The binder covered a largely helical surface of a bacterial tRNA (guanine-N(1)-)-methyltransferase, where exposed leucine and aromatic side chains lay among polar and charged ones. All structures and effects on binding described here were predicted by computation, and none was measured in the laboratory.

Target sequence: MRIDIITCLPKLLDSFFGHSILKRAQEKGIAEVVVHDLRTYTLFKHKQVDDYSYGGSAGMVLMVEPIDRCITALKAEREYDAVIYMTPDGKTFDQQTANRFSLYKNIIILCGHYKGVDERARQAFITHEISIGDYVLSGGELAAAVVSDALIRLIPGVLSDETSALTDSFQDSLLAPAVYTRPADYKGMIVPEILLSGNEKEIEKWRFENALERTKERRPDLYQKFTKAYDADGK

Starting minibinder, 77 residues: DELERELERALRAFERMARRGAPKLSKKEIYELYRRVLRLAVELERRSPDSDRADRYFDRIDRAYRRLRRSFRLALR

Predicted complex (target, then binder):
């Protein structure tokens, strides 16, 4: 998988993609992340990429022409499955969307900044508008990092145990079960005895029941989806 | 056209499996089947863009996958 990130702050993500599983995935050749400085694609003086909005509102807007030039240059080199714009008014990103996008070969992610991006760039070039939640960030770079992490970790060979991704929360609408590590007793807080038993079948049963109860208590909306999936398919 | 017929055949087989359960399949095998069906839908969207059709296929695939995962979990009881 190749991800091309378009940003005005190319250094912001250097440490994120330079460490951990994301670095190792790139070293293995499983994924490639390339950050593009939008300022190198402008023809305006002083590498201008933004301007005041029409209508006199406060703040700057990313101009359409630098974005057009950048996306056009990228598309001249390869075919892209998606051109994603990170924006809070987009569709909320979820595990099902991550599963789908993890099958793409080449992705462009456009990071907005300031008050956003000229609407004509969204209309002309963007295939998917994605939100990571109902809040506003100073720029799209952190949201692009979140999406990139969520996609890359799903690619076979990136995690040391591929089954780890299969046990993630939200793959079946349940939250992850409670987890414990050593010691078995911490200040009177004792690990459930079943987890110490070595009985794999009973441990998995406990994990399922624990996950179901946690989901019901913490995320009744996800609990409802879990039960409705059975009823809908039964009809 | 041939791709959509292949997708519909694979998806109907996956939906039947979700209804009956798959007690012999591991979580990994279920996920691999899910990704195979999902890949056909992604390819159809790419070759013949239609967001409403694509969303309908994705919704069906995701429902079948969740049901099959739920069936696997319930079989542990």
């Amino acid at each position: 998988m190749r991800i091309d990130i378009i940003t005005c702050l190319p250094k912001l993500l250097d440490s994120f993609f330079g460490h951990s599983i994301l670095k190792r995935a790139q070293e293995k050749g499983i994924a490639e992340v390339v950050v593009h400085d939008l300022r190198t694609y402008t023809l305006f003086k002083h590498k201008q990429v933004d301007d005041y909005s029409y209508g006199g509102s406060a703040g700057m807007v990313l101009m359409v022409e630098p974005i057009d030039r950048c996306i056009t240059a990228l598309k001249a080199e390869r075919e892209y499955d998606a051109v994603i714009y990170m924006t809070p008014d987009g569709k909320t990103f979820d595990q099902q969307t991550a599963n789908r996008f993890s099958l793409y070969k080449n992705i462009i992610i456009l990071c907005g900044h300031y008050k956003g991006v000229d609407e004509r760039a969204r209309q002309a070039f963007i295939t998917h508008e994605i939100s990571i939640g109902d809040y506003v960030l100073s720029g799209g770079e952190l949201a692009a990092a979140v999406v990139s992490d969520a996609l890359i970790r799903l690619i076979p060979g990136v995690l040391s145990d591929e089954t780890s991704a299969l046990t993630d929360s939200f793959q079946d609408s349940l939250l992850a079960p409670a987890v414990y590590t050593r010691p078995a007793d911490y200040k009177g807080m004792i690990v459930p005895e079943i987890l110490l038993s070595g009985n794999e079948k009973e441990i998995e049963k406990w994990r399922f029941e624990n996950a179901l109860e946690r989901t019901k208590e913490r995320r009744p909306d996800l609990y409802q989806k879990f039960t409705k999936a059975y009823d809908a398919d039964g009809k | 056209d041939e791709l959509e017929r292949e997708l519909e055949r694979a998806l109907r087989a996956f939906e039947r499996m979700a209804r009956r359960g798959a007690p012999k399949l591991s979580k990994k095998e279920i996920y691999e089947l899910y990704r195979r069906v999902l890949r056909l839908a992604v390819e159809l969207e790419r070759r013949s863009p239609d967001s409403d059709r694509a969303d309908r296929y994705f919704d069906r695939i995701d429902r079948a996958y969740r049901r099959l995962r739920r069936s696997f979990r319930l079989a542990l009881r």

The binder's second helix lay across target N99, R100, L103 and Y104, while its third ran from target Q96 past D172 to F208 and F226. Each variant was compared with the parent sequence, meaning the best design up to that point, and its changes were carried forward only if it did better.

The first variant, L74M, altered a third-helix leucine that rested against target F208. It was predicted to be neutral. Methionine kept that contact and reached target Y230, but binder K28 and R69 lost contacts, possibly offsetting the addition.

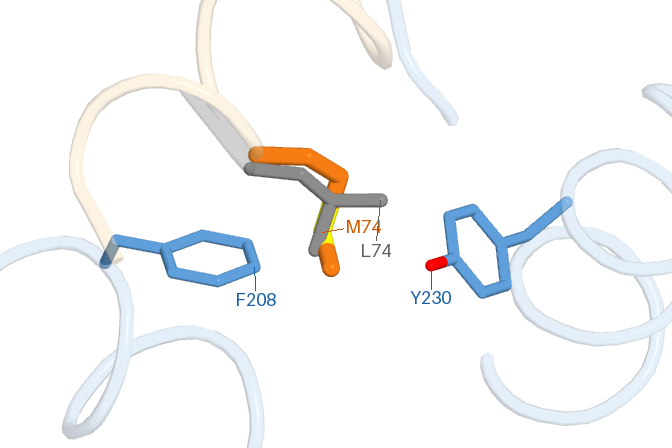
L74M beside target F208 and Y230, with the old side chain in gray, the new one in orange and target residues in blue. Each close-up shows one of several predicted models, with close polar atoms joined by dashes; the discussion ignores those that don't recur across predictions.

K27R+R73K exchanged two basic residues: K27 grazed target L166 and E204, while R73 formed a salt bridge with target D172 and touched L174 and F208. Computed binding stayed about level. R27 paired with E204, and K73 retained D172 and F208, suggesting that these similar side chains were largely interchangeable.

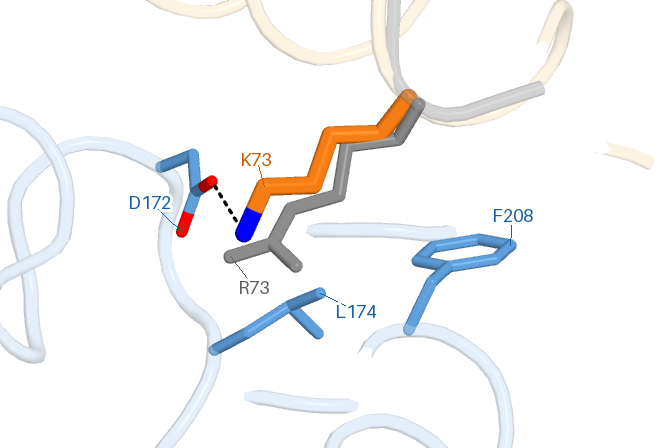
R73K with target D172, L174 and F208.

Y34Q+F58E replaced two aromatics, Y34 hydrogen-bonded to target N99 and F58 lying against target R100. The variant underperformed in silico. Q34 scarcely reached N99, whereas E58 formed a salt bridge with R100. An exposed ion pair may have been poor compensation for the lost rings, though neither change was tested alone.

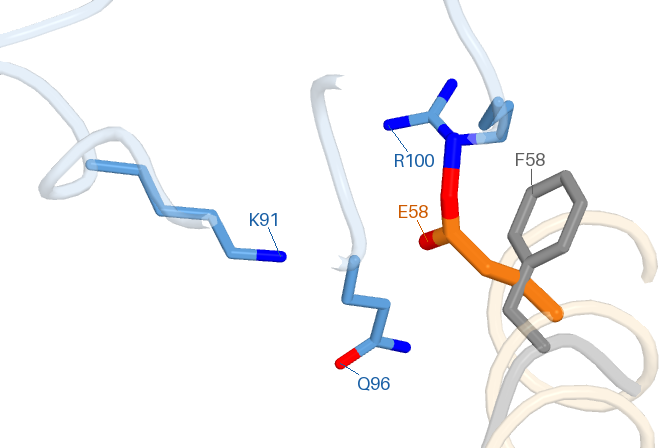
F58E with target K91, Q96 and R100.

In the second helix, L38P+R46P replaced a leucine nestled among target N99, R100 and L103 and an arginine paired with target D81. Computed binding went down. The binder shifted, P38 retained only L103, and P46 had no stable partner. Proline lacks a backbone amide hydrogen, so helix distortion probably compounded the lost contacts.

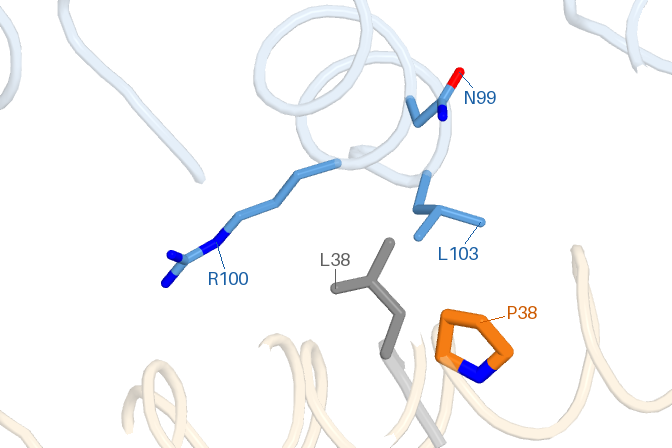
L38P with target N99, R100 and L103.

F58E+R77K changed the ring beside target R100 and the terminal arginine beside target F208. This combination was predicted to be deleterious. E58 again bridged to R100 and K77 stayed on F208, but binder D62 lost target Q96. Two unfavorable variants now shared F58E, hinting that an aromatic face suited R100 better than an opposite charge did.

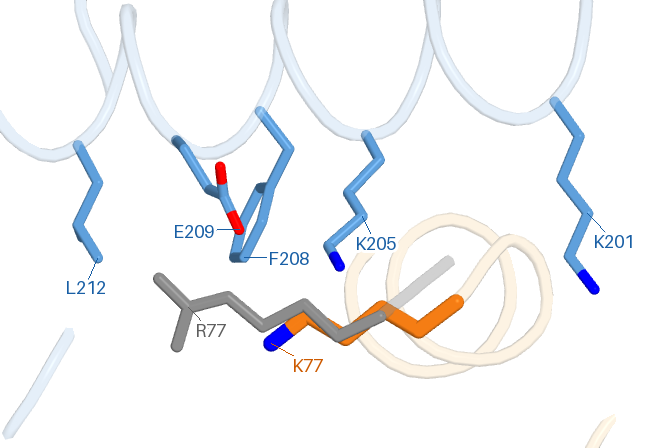
R77K with target K205, F208 and E209.

R70V+L74V put valines at positions that touched target F226 and F208, respectively. The prediction hardly moved. V70 kept F226 and both valines met target Y230, while position 74 gave up F208, apparently an even trade of nonpolar contacts.

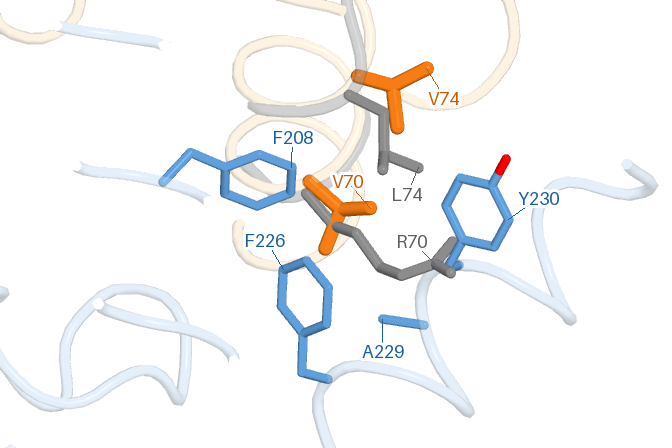
R70V+L74V with target F208, F226, A229 and Y230.

R70F+L76W introduced rings where R70 met target F226 and L76 brushed target E204 and K205. In silico, it performed much like the parent sequence. F70 remained on F226 and W76 leaned against E204, perhaps leaving the added bulk too exposed to contribute.

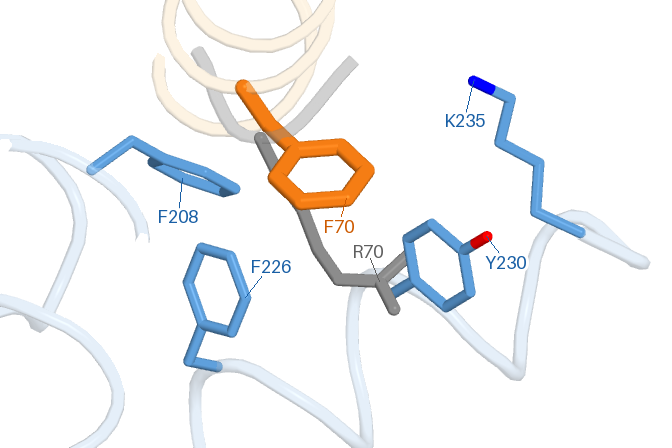
R70F with target F208, F226 and Y230.

R77Y replaced the terminal arginine lying against target F208. It was expected neither to help nor to hurt. Tyrosine contacted target K205, F208 and E209 and hydrogen-bonded to E209, but such interactions may count for little at a mobile chain end.

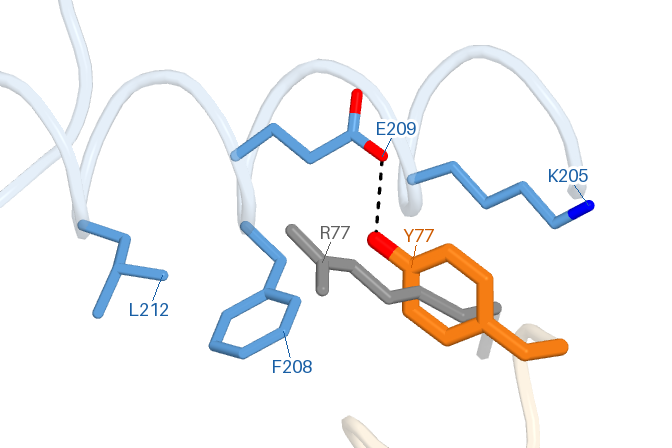
R77Y with target K205, F208, E209 and L212.

R73V+R77K altered two arginines on target F208, of which R73 also engaged target D172 and L174. The pair was computed to be neutral. Both new residues touched F208, and position 73 lost its other partners, implying that its salt bridge was dispensable.

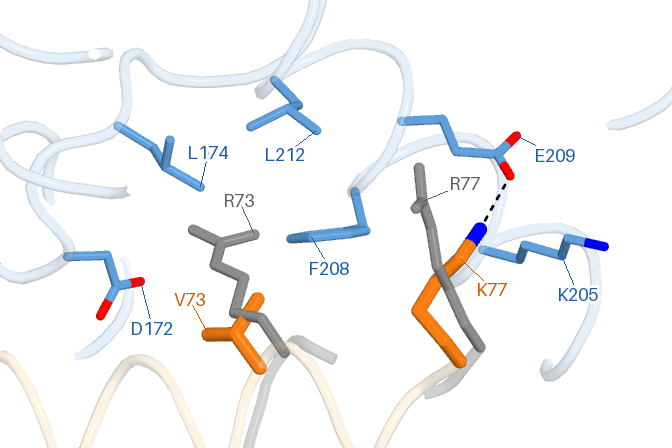
R73V+R77K with target D172, L174, F208 and E209.

A64W+R77F combined a position with no persistent target contact and the terminal position on target F208. Computed binding was essentially unchanged. W64 found no partner either, while F77 spread across target K205, F208 and E209. As with tyrosine, a terminal ring seemed to add contact without benefit.

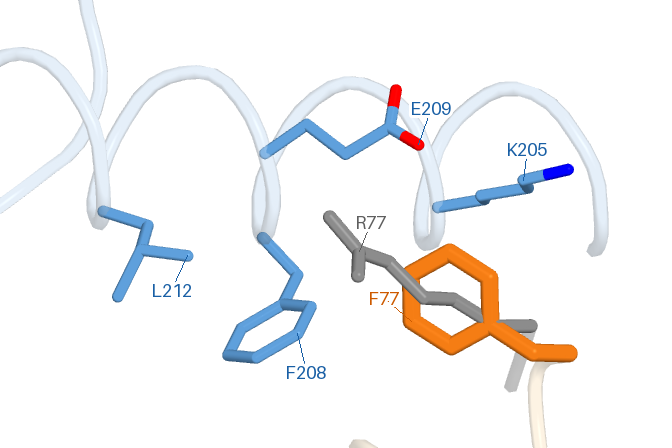
R77F with target K205, F208, E209 and L212.

D62Y enlarged a third-helix aspartate that sat against target Q96. The change was computed to be unfavorable. Tyrosine kept Q96 and hydrogen-bonded to its backbone, and binder V42, R46 and R66 gained contacts, although K28 lost target L166. These contacts did not explain the decline.

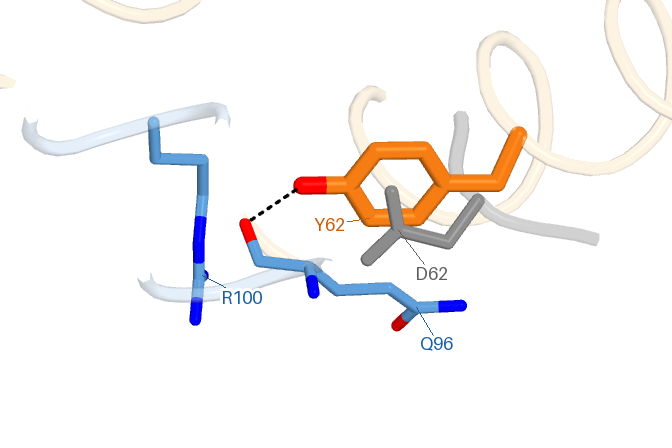
D62Y with target Q96 and R100.

D55N removed a negative charge that only skimmed target R100. Its predicted effect was negligible. N55 made no lasting contact, consistent with a peripheral position.

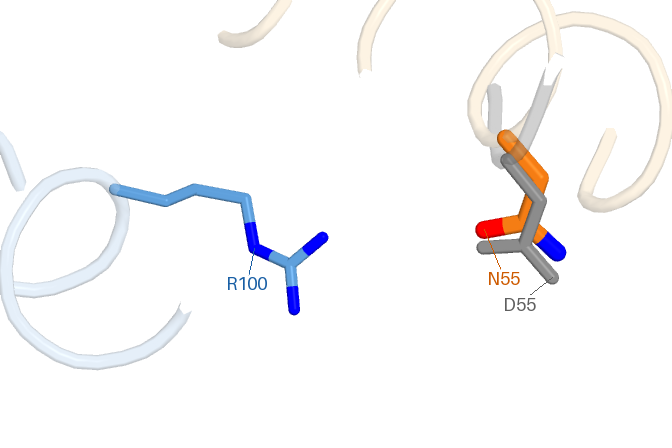
D55N with target R100.

V42K replaced a second-helix valine adjoining target Y104. It was expected to hurt binding. Lysine bridged to target D81 and touched L103 and Y104, but binder L38 lost target R100. A long, charged side chain may have been costly to fit into this nonpolar patch.

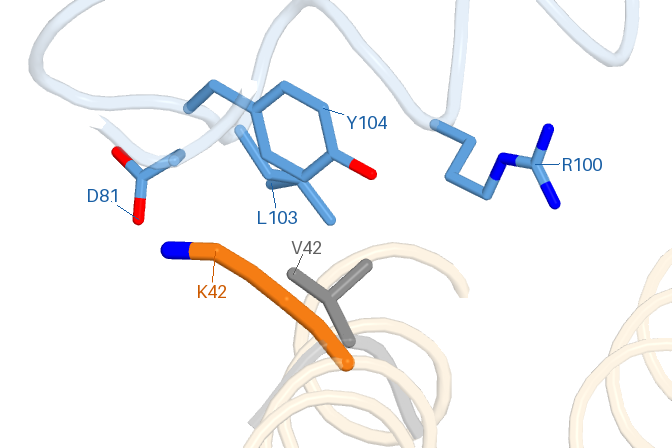
V42K with target D81, R100, L103 and Y104.

Y31W+D62N, made like the preceding variants on the starting design, changed residues that touched target L166 and Q96, respectively. It outperformed that design in silico and became the parent sequence. W31 kept L166 and extended to target N99, while N62 stayed against Q96. The larger indole may have covered more surface, and asparagine removed a charge without the bulk of tyrosine, but their contributions could not be separated.

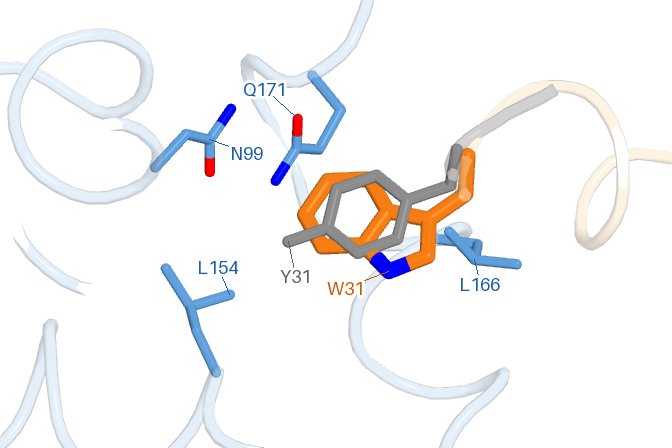
Y31W with target N99, L154, L166 and Q171.

R73L replaced an arginine that, in this parent sequence, bridged to target D172 and touched F208. Computed binding went up, and the change was carried forward. Leucine lay against target D172, F208 and F226, while binder K27 formed a salt bridge with D172 and R69 met target Q171. Leucine probably suited the space between the two phenylalanines. Neither lysine nor valine had reached F226, although both had been tried alongside other changes on the starting design.

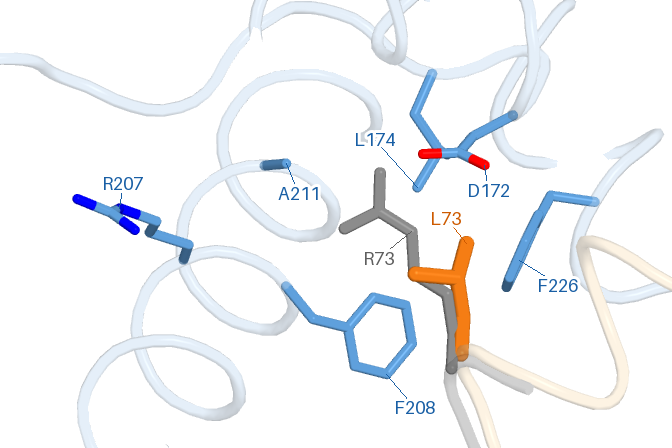
R73L with target D172, L174, F208 and F226.

R35M+R66L replaced two hydrogen-bonding arginines: R35 bonded to target S102 and touched L103 and P156, and R66 bonded to target Q96. The variant was predicted to be neutral and was not retained. M35 kept only L103, L66 moved to target D172, and binder K27 lost its salt bridge. The lost polar interactions may have offered little advantage over contact with water.

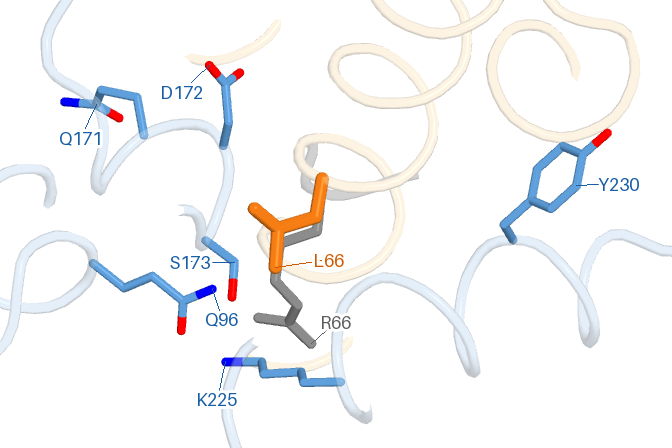
R66L with target Q96, Q171, D172 and S173.

The best design overall carried Y31W+D62N+R73L. It far outperformed the starting design in silico, and its interface was predicted with confidence.

Final sequence: DELERELERALRAFERMARRGAPKLSKKEIWELYRRVLRLAVELERRSPDSDRADRYFDRINRAYRRLRRSFLLALR

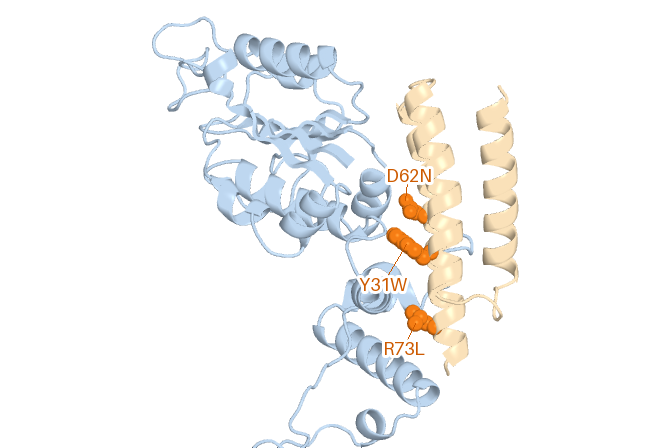
The final complex, with the target in pale blue, the binder in pale orange and the side chains from Y31W+D62N+R73L as orange spheres.

Taken together, the predictions favored aromatic and aliphatic side chains over two patches of the target. Across target N99, R100, L103 and Y104, the interface rested on binder W31, Y34 and F58 as aromatics, with L38 and a compact V42 beside them. The preferred design also had a small, neutral amide at binder position 62 against target Q96, although its benefit was seen only together with W31. At target F208 and F226, the predictions favored leucine at binder position 73, with basic K27 and R69 pairing with the adjacent target D172. Binder positions 35, 66, 70, 74, 76 and 77 accepted other side chains without computed gain. The predictions argued against lysine at 42, tyrosine at 62, the pair of prolines in the second helix, and combinations that exchanged F58 for glutamate. An added salt bridge or hydrogen bond was not by itself a sign of better predicted binding.